Reading the interface of a minibinder against a DUF3168 protein

The starting design is an 82-residue minibinder with three helices, two of which lie against a DUF3168 domain-containing protein from Phyllobacteriaceae. All structures and binding effects described here come from a model, and none is an experimental result.

Target sequence: MSAALELQAAIVSALRQAPGLLTALGGPHIYDDVPDTRRPPYVQIGSVETLDWSTGTEEGEEHFVEIAAWSETNGRQAVALLAEAIRLALAALAGPLPGHALVNLSHEATRTEPVSGDRHFRAILSFRAVTEPLAP

Starting design: SLEEVKRKYRRYKKHLEDIIRRSKRKSKETRLENLQSFINFRKYQIELLEANPGVPENEELIEMYEELIRLAREEMERIRRE

Modelled complex:
């Protein structure tokens, strides 16, 4: 599988194993495709943008991953707590990817915003990762 | 080969420099967390080498990862004193 797909799987796994996040969500409500009936709180794995990070002698990829957290009640404060839990869960991630070395995963940004037309809030977290193929 | 280890060191040192540069306008807490994450990845790589002693240049690779950890820790100490 591609490094991007393996990275996404590792992120989902780390989030689903994070006790603080699971407590704040009331269960493993982490999705890449959110069910139509799912109401907040939940976490959605958003876009993954993959760019070349190779040199003349070494191959690699750079990945930008967005993760959204949604909260219905207690507004901005509730979604900020979800964002903190996500950030901490991924700061602890240092595992392998099948077929790829995960060289780094770092937090880039968090923004919190109200959702237009709803009483919901969301936090958008951006992460940067670098991967390399395993050596031949 | 020792040349491959040297290239990996330069590449990973550049990684560390990128993390520092990209984080410098962020909170002290975020900057420390990103550096700790960098350290955790290097520790994981050391653990893999220690668990698989048949890998060529193991000792040089471990020393390389330990040096990268040292550099990251130096930056963390500098941040703490800000």
């Amino acid at each position: 599988m591609s490094a991007a797909l393996e990275l996404q799987a590792a992120i989902v796994s780390a989030l689903r194993q994070a006790p603080g996040l699971l407590t704040a969500l009331g269960g493993p409500h982490i999705y890449d495709d959110v069910p139509d009936t799912r109401r907040p709180p939940y976490v959605q794995i958003g876009s993954v943008e993959t760019l070349d990070w190779s040199t003349g002698t070494e191959e690699g990829e750079e990945h930008f991953v967005e993760i959204a957290a949604w909260s219905e009640t207690n507004g901005r404060q509730a979604v900020a707590l979800l964002a903190e839990a996500i950030r901490l869960a991924l700061a602890a991630l240092a595992g392998p990817l099948p077929g790829h070395a995960l060289v780094n995963l770092s937090h880039e940004a968090t923004r919190t915003e109200p959702v237009s037309g709803d009483r919901h809030f969301r936090a958008i977290l951006s992460f940067r990762a670098v991967t390399e193929p395993l050596a031949p | 080969s020792l040349e491959e280890v040297k290239r990996k060191y330069r590449r990973y040192k550049k990684h560390l420099e990128d993390i520092i540069r990209r984080s410098k306008r962020k909170s002290k807490e975020t900057r420390l967390e990103n550096l700790q994450s960098f350290i955790n990845f290097r520790k994981y790589q050391i653990e893999l080498l220690e668990a698989n002693p048949g890998v060529p240049e193991n000792e040089e690779l471990i020393e390389m990862y330990e040096e990268l950890i040292r550099l990251a820790r130096e930056e963390m100490e500098r941040i703490r004193r800000e």

The binder's first helix crosses the target's strands and reaches an acidic loop, with R7, R11, D18 and R22 forming salt bridges to target E58, E132, R128 and E108, respectively. The second helix follows the target strand from L102 to H107, offering backbone hydrogen bonds and the ring of F41, while its E29 and E33 pair with R87 on a target helix. Mutations are always in the binder, and each design is compared with its parent, the best design up to that point.

What happens with F41->V and Q45->R? The pair is predicted to weaken binding greatly. In the parent, F41 on the second helix rests against target A94 and the stretch from L102 to L105, while Q45 has no lasting contact. Valine may be too small to cover that surface, but the model cannot place this design reliably, and arginine could share the blame. Neither mutation is kept.

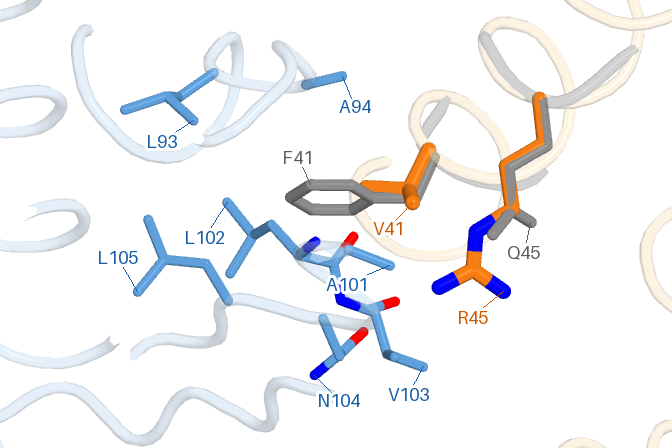
F41->V and Q45->R laid onto the parent's pose near target A94 and L102 to L105, with old side chains gray, new ones orange and target residues blue. Dashes in these pictures mark polar contacts in a single prediction; a bond that most other predictions lack is treated as absent in the text.

How do R11->N and D18->A fare on the first helix? This design is a far poorer predicted binder, and the parent stays. R11 lies against target W53 and E58, hydrogen bonds to the backbone of W53 and E59, and pairs with E132; D18 pairs with target R128. No dependable pose emerges, though a short, neutral asparagine seems unlikely to replace arginine's reach and charge.

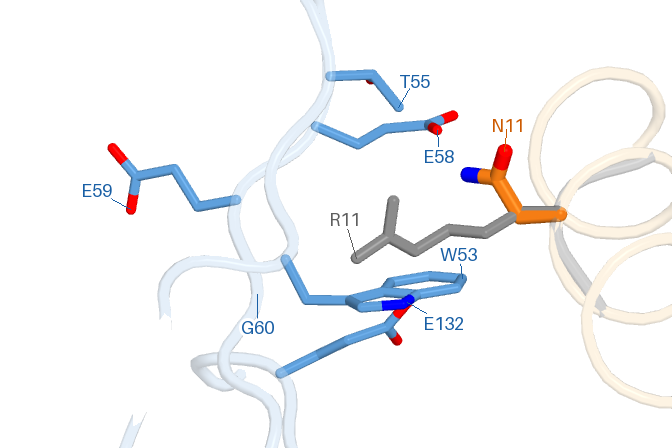
R11->N laid onto the parent's pose, beside target W53, E58, E59 and E132.

What about R22->K with E29->Y? Predicted binding is reduced, so both are dropped. R22, late in the first helix, touches target F64 and R128 and pairs with E108, while E29 on the second helix pairs with target R87. Lysine retains its position's charge and tyrosine does not, but the new pose is too uncertain to show which matters.

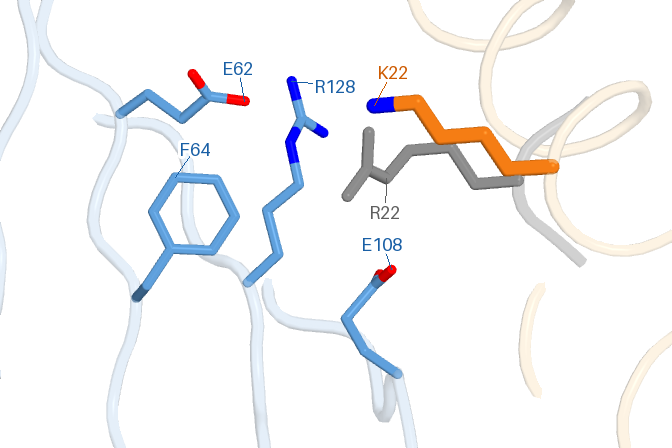
R22->K with target F64, E108 and R128.

What do H15->E and D18->S do together? They are predicted to strengthen binding greatly, and this design becomes the parent. H15, midway along the first helix, lay against target W53, V103 and V130. Glutamate keeps the W53 contact and forms a salt bridge with target R128, the former partner of D18, while S18 only grazes that arginine. Position 15 may be the better place for an acid, although the mutations are not tested separately.

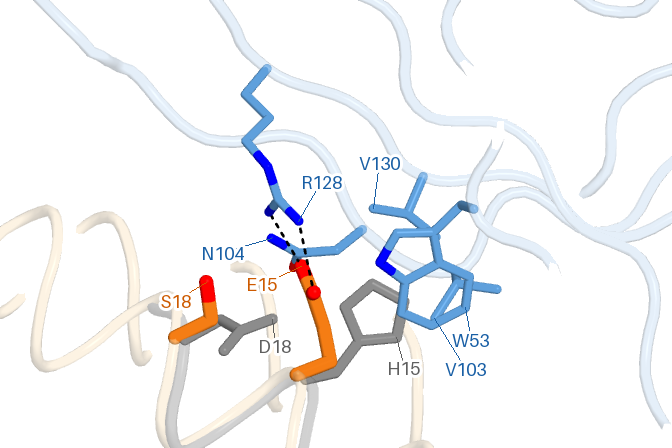
H15->E and D18->S among target W53, V103, R128 and V130.

Where do K8->Q and E15->Y lead? By the model, this design is much less likely to bind, and it is set aside. Both first-helix residues make salt bridges in the parent, K8 with target E132 and E15 with target R128. Neutral replacements cannot form these pairs, a plausible cause, though there is no trustworthy pose to inspect.

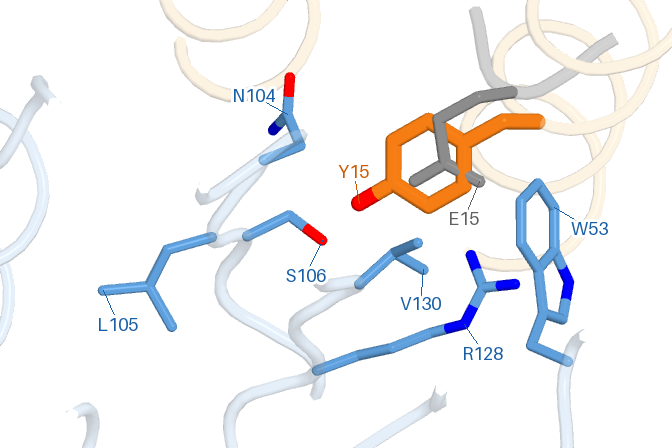
E15->Y near target W53, N104, R128 and V130.

And if E15->Y comes with F41->Y and R42->Q? The combination is predicted to be strongly deleterious and is discarded. Y15 spreads over target W53, V103, N104, R128 and V130 and hydrogen bonds to N104, but has no salt bridge. Y41 leaves target A94 and much of the strand, touching A101 and V103 and bonding to E132. Q42 loses arginine's hydrogen bond to the target V103 backbone, and binder R7 and K8 change partners. Broader contact at position 15 does not rescue this design, perhaps because charge matters more there.

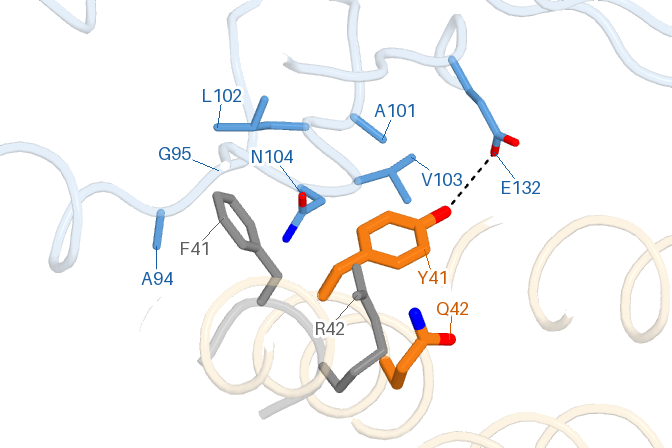
F41->Y and R42->Q near target A94, A101, V103 and E132.

What is the effect of E29->D alone? It is predicted to be neutral, and E29 stays. Glutamate pairs with target R87 but also sits near the like-charged target E84. The shorter aspartate engages neither. Attraction and repulsion may roughly cancel, or this salt bridge may simply contribute little.

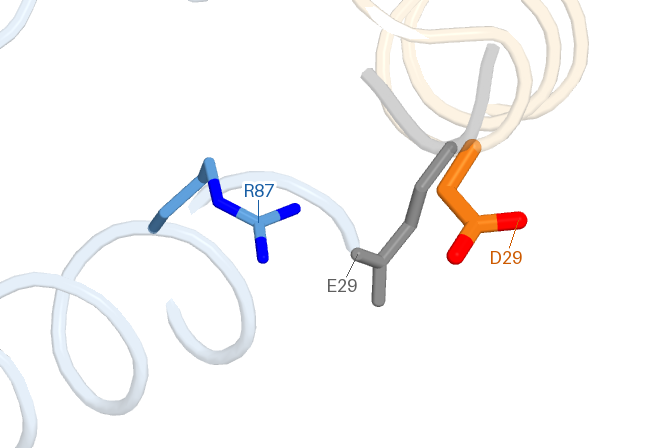
E29->D beside target R87.

How does K26->Q play out? Predicted binding is improved, and glutamine is carried forward. In the loop after the first helix, K26 touched target E108 and hydrogen bonded to its backbone. Q26 keeps that bond and adds bonds to the backbone and side chain of target H107. An amide can both donate and accept hydrogen bonds, which may suit this strand, though removing lysine could itself be part of the benefit.

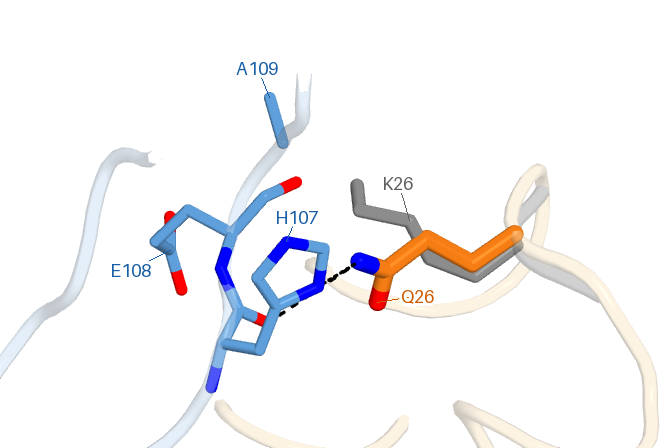
K26->Q with target H107, E108 and A109.

What follows from Y12->Q with R22->K? Predicted binding falls sharply, and neither is adopted. Y12 on the first helix touches target V103 and E132 and hydrogen bonds to E132; glutamine retains only the V103 contact. K22 still pairs with target E108 but no longer lies against R128. Binder R11 also loses its bond to the target W53 backbone, and I19 leaves target N104. Keeping the charge at position 22 is thus not enough to protect this design, though either mutation could cause the loss.

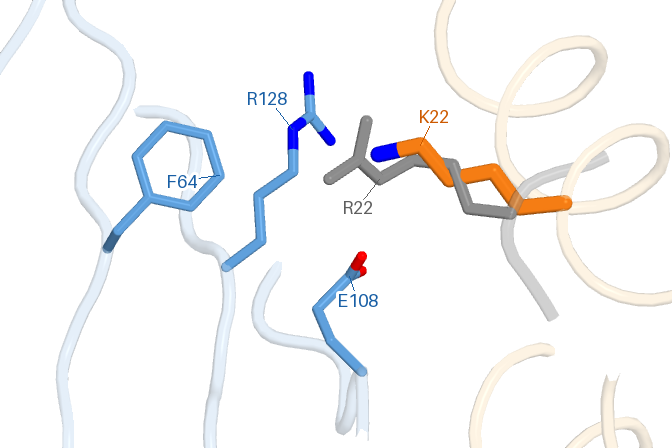
R22->K shown with target F64, E108 and R128.

What does N34->F do on the second helix? This single mutation is predicted to weaken binding greatly, so N34 remains. Asparagine sits against target S106 and hydrogen bonds to the H107 backbone. Phenylalanine touches H107, but its ring cannot make that bond. Binder Q26 loses its own bond to that backbone, T30 leaves H107, and E29 parts from target R87. The bulky ring probably disturbs a close polar fit.

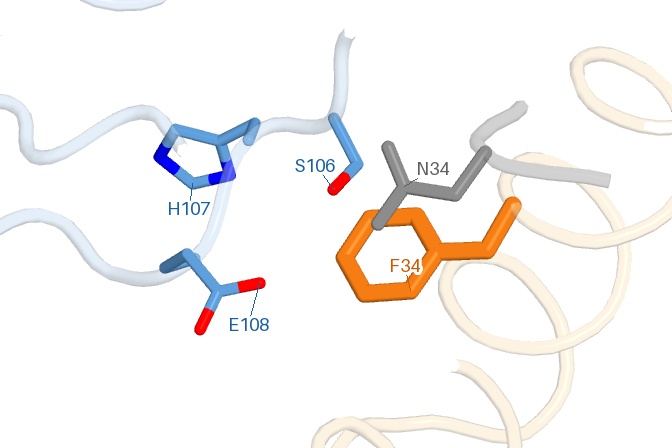
N34->F beside target S106, H107 and E108.

How about R22->W by itself? The result is a much poorer predicted binder, and arginine is retained. Tryptophan has no persistent target contact, giving up the E108 salt bridge and the contact with R128. Binder E15 gains a hydrogen bond to target N104, but I19 loses touch with that residue and F41 with target L93. Taken with the lysine designs, this suggests that both arginine's charge and its shape count, despite the positive target R128 nearby.

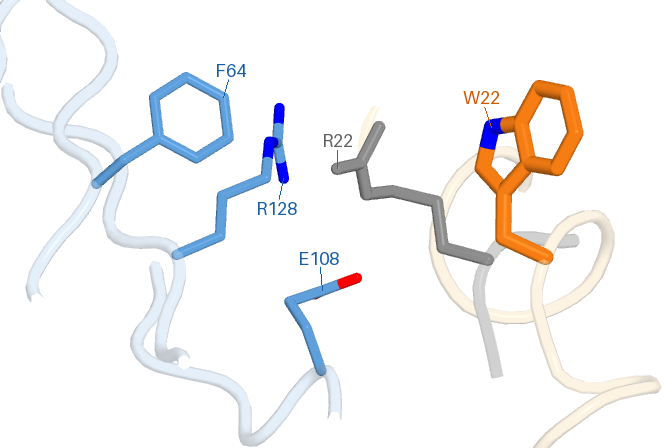
R22->W near target F64, E108 and R128.

What comes of K8->Y and S37->G? Together they are predicted to be highly deleterious and are left behind. Y8 trades the salt bridge with target E132 for contact with A135 and P136 at the target's tail. On the second helix, G37 loses serine's hydrogen bond to the target L105 backbone and only brushes N104. Binder I19, T30 and F41 also lose contacts. Glycine may loosen the helix, but its effect cannot be separated from tyrosine's.

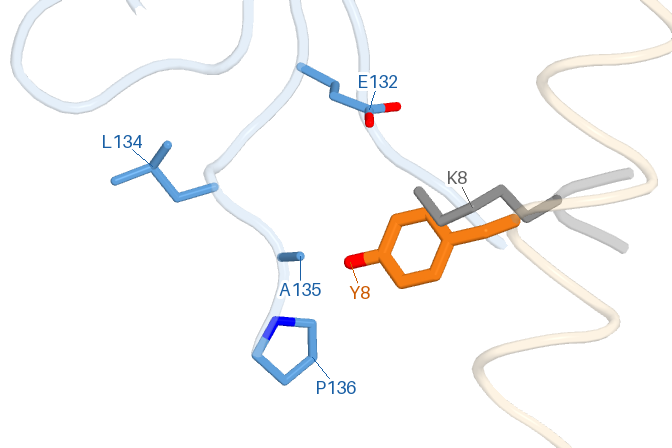
K8->Y with target E132, A135 and P136.

What changes with K14->R and L48->E? This design is more likely to bind, by the model, and becomes the parent. Neither K14 on the first helix nor L48 on the second has a regular target partner. Afterwards, R14 just reaches target T55, and E48 still has none. These contacts do not explain the gain.

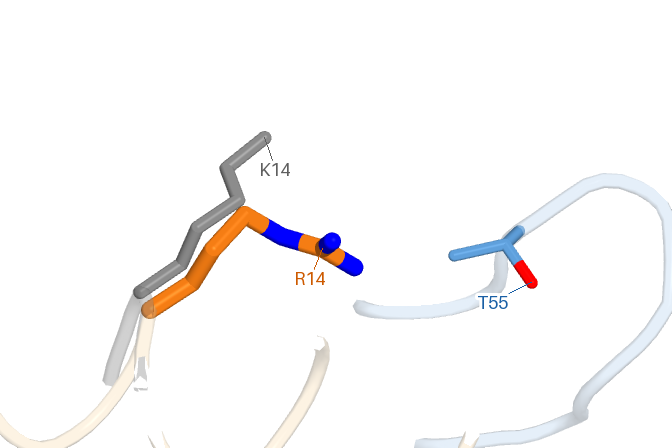
K14->R beside target T55.

How do K8->L and P56->E turn out? Predicted binding is greatly reduced, and the parent stands. Leucine cannot form the salt bridge with target E132 and scarcely meets it. Binder R7 switches from target E58 to E132, Y12 loses its hold on E132, and R14 settles against target W53. Position 56, on the third helix, makes no lasting contact in either form. The rearrangement around E132 may be costly, though replacing proline could also affect the binder's fold.

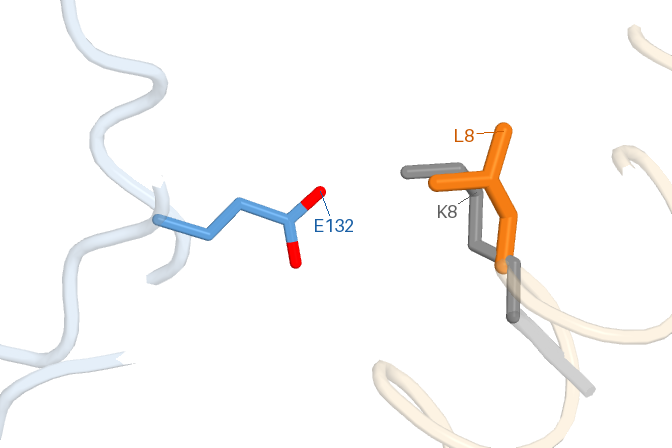
K8->L next to target E132.

What is the result of R42->L, L68->V and R80->E? The trio is predicted to be beneficial, and all are carried forward. L42 gives up the hydrogen bond to the target V103 backbone, and positions 68 and 80 on the third helix have no stable target contact before or after. Elsewhere, binder R7 gains a hydrogen bond to target T57 and E15 gains contact with target W53, while K8 loses its E132 salt bridge and Y12 and E15 leave target V103 and V130, respectively. The benefit may be indirect, and the lost bonds of R42 and K8 appear dispensable here.

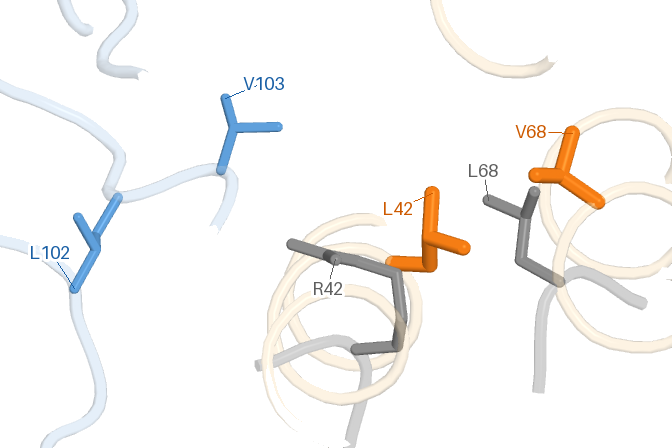
R42->L and L68->V, with target L102 and V103.

What happens when E33->K joins S37->K on the second helix? They are predicted to weaken binding and are not kept. E33 pairs with target R87 and touches A91, whereas K33 only skims target L88. K37 keeps the bond to the target L105 backbone and adds others at L90, A91 and L93. Binder E29 also parts from R87, and Q26 loses its bond to the target E108 backbone. Placing positive charge near R87 may outweigh the added hydrogen bonds.

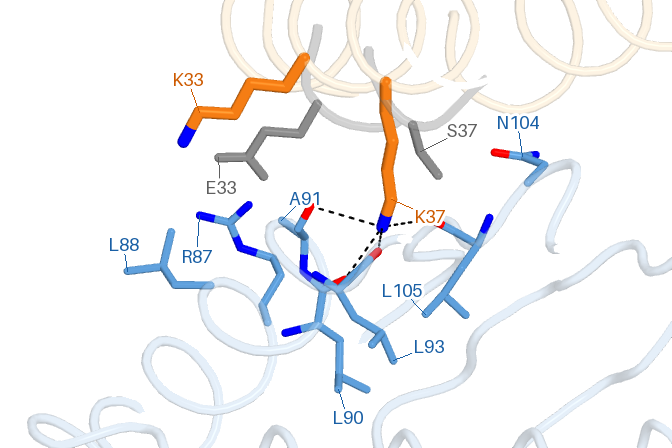
S37->K and E33->K near target R87, L88, A91 and L105.

And Q26->G with E33->D? Predicted binding is essentially unchanged, so the parent is retained. D33 preserves both the salt bridge with target R87 and the contact with A91, suggesting that either acid will serve. G26 loses glutamine's bonds to target H107 and E108. Those bonds therefore seem optional in this combination, which cautions against crediting them alone for the earlier gain.

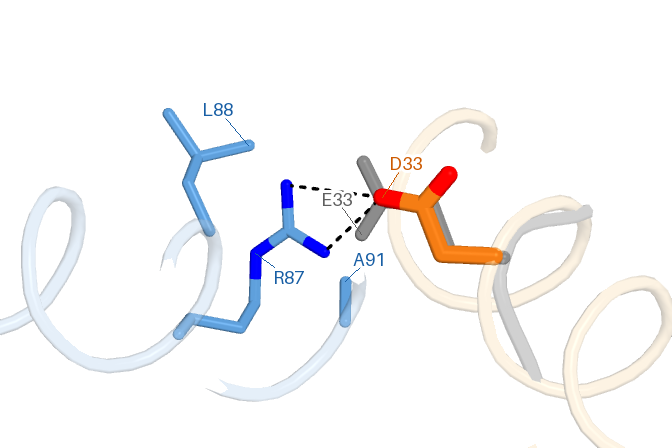
E33->D with target R87, L88 and A91.

The best design overall carries K14->R, H15->E, D18->S, K26->Q, R42->L, L48->E, L68->V and R80->E. It is a far better predicted binder than the starting design, and the model is confident of its interface.

Final design: SLEEVKRKYRRYKRELESIIRRSKRQSKETRLENLQSFINFLKYQIEELEANPGVPENEELIEMYEEVIRLAREEMERIERE

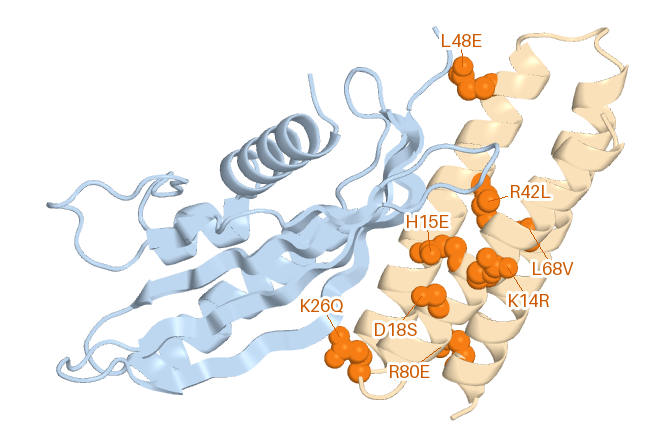
The whole final complex, with the target pale blue, the binder pale orange and side chains that differ from the start as orange spheres.

What does this target want from a binder? Along the first helix, the predictions favor well-placed charges: R7 and R11 toward target E58 and E132, glutamate at 15 toward target R128, paired with serine at 18, and arginine at 22 toward target E108. Y12 adds a hydrogen bond to target E132. Along the second helix, they favor an acid at 33 facing target R87, compact polar side chains at 34 and 37 for the backbone of target H107 and L105, and phenylalanine at 41 over target A101 to V103. Glutamine is preferred to lysine at loop position 26, though there is latitude there and at 29.

The clearest things to avoid are large aromatic rings at 22 and 34, each predicted to be very damaging on its own. Designs with tyrosine at 15, lysine at 22 or 33, or replacements for K8, R11, Y12, S37 or F41 are also poorer predicted binders, though each of those changes comes with other mutations.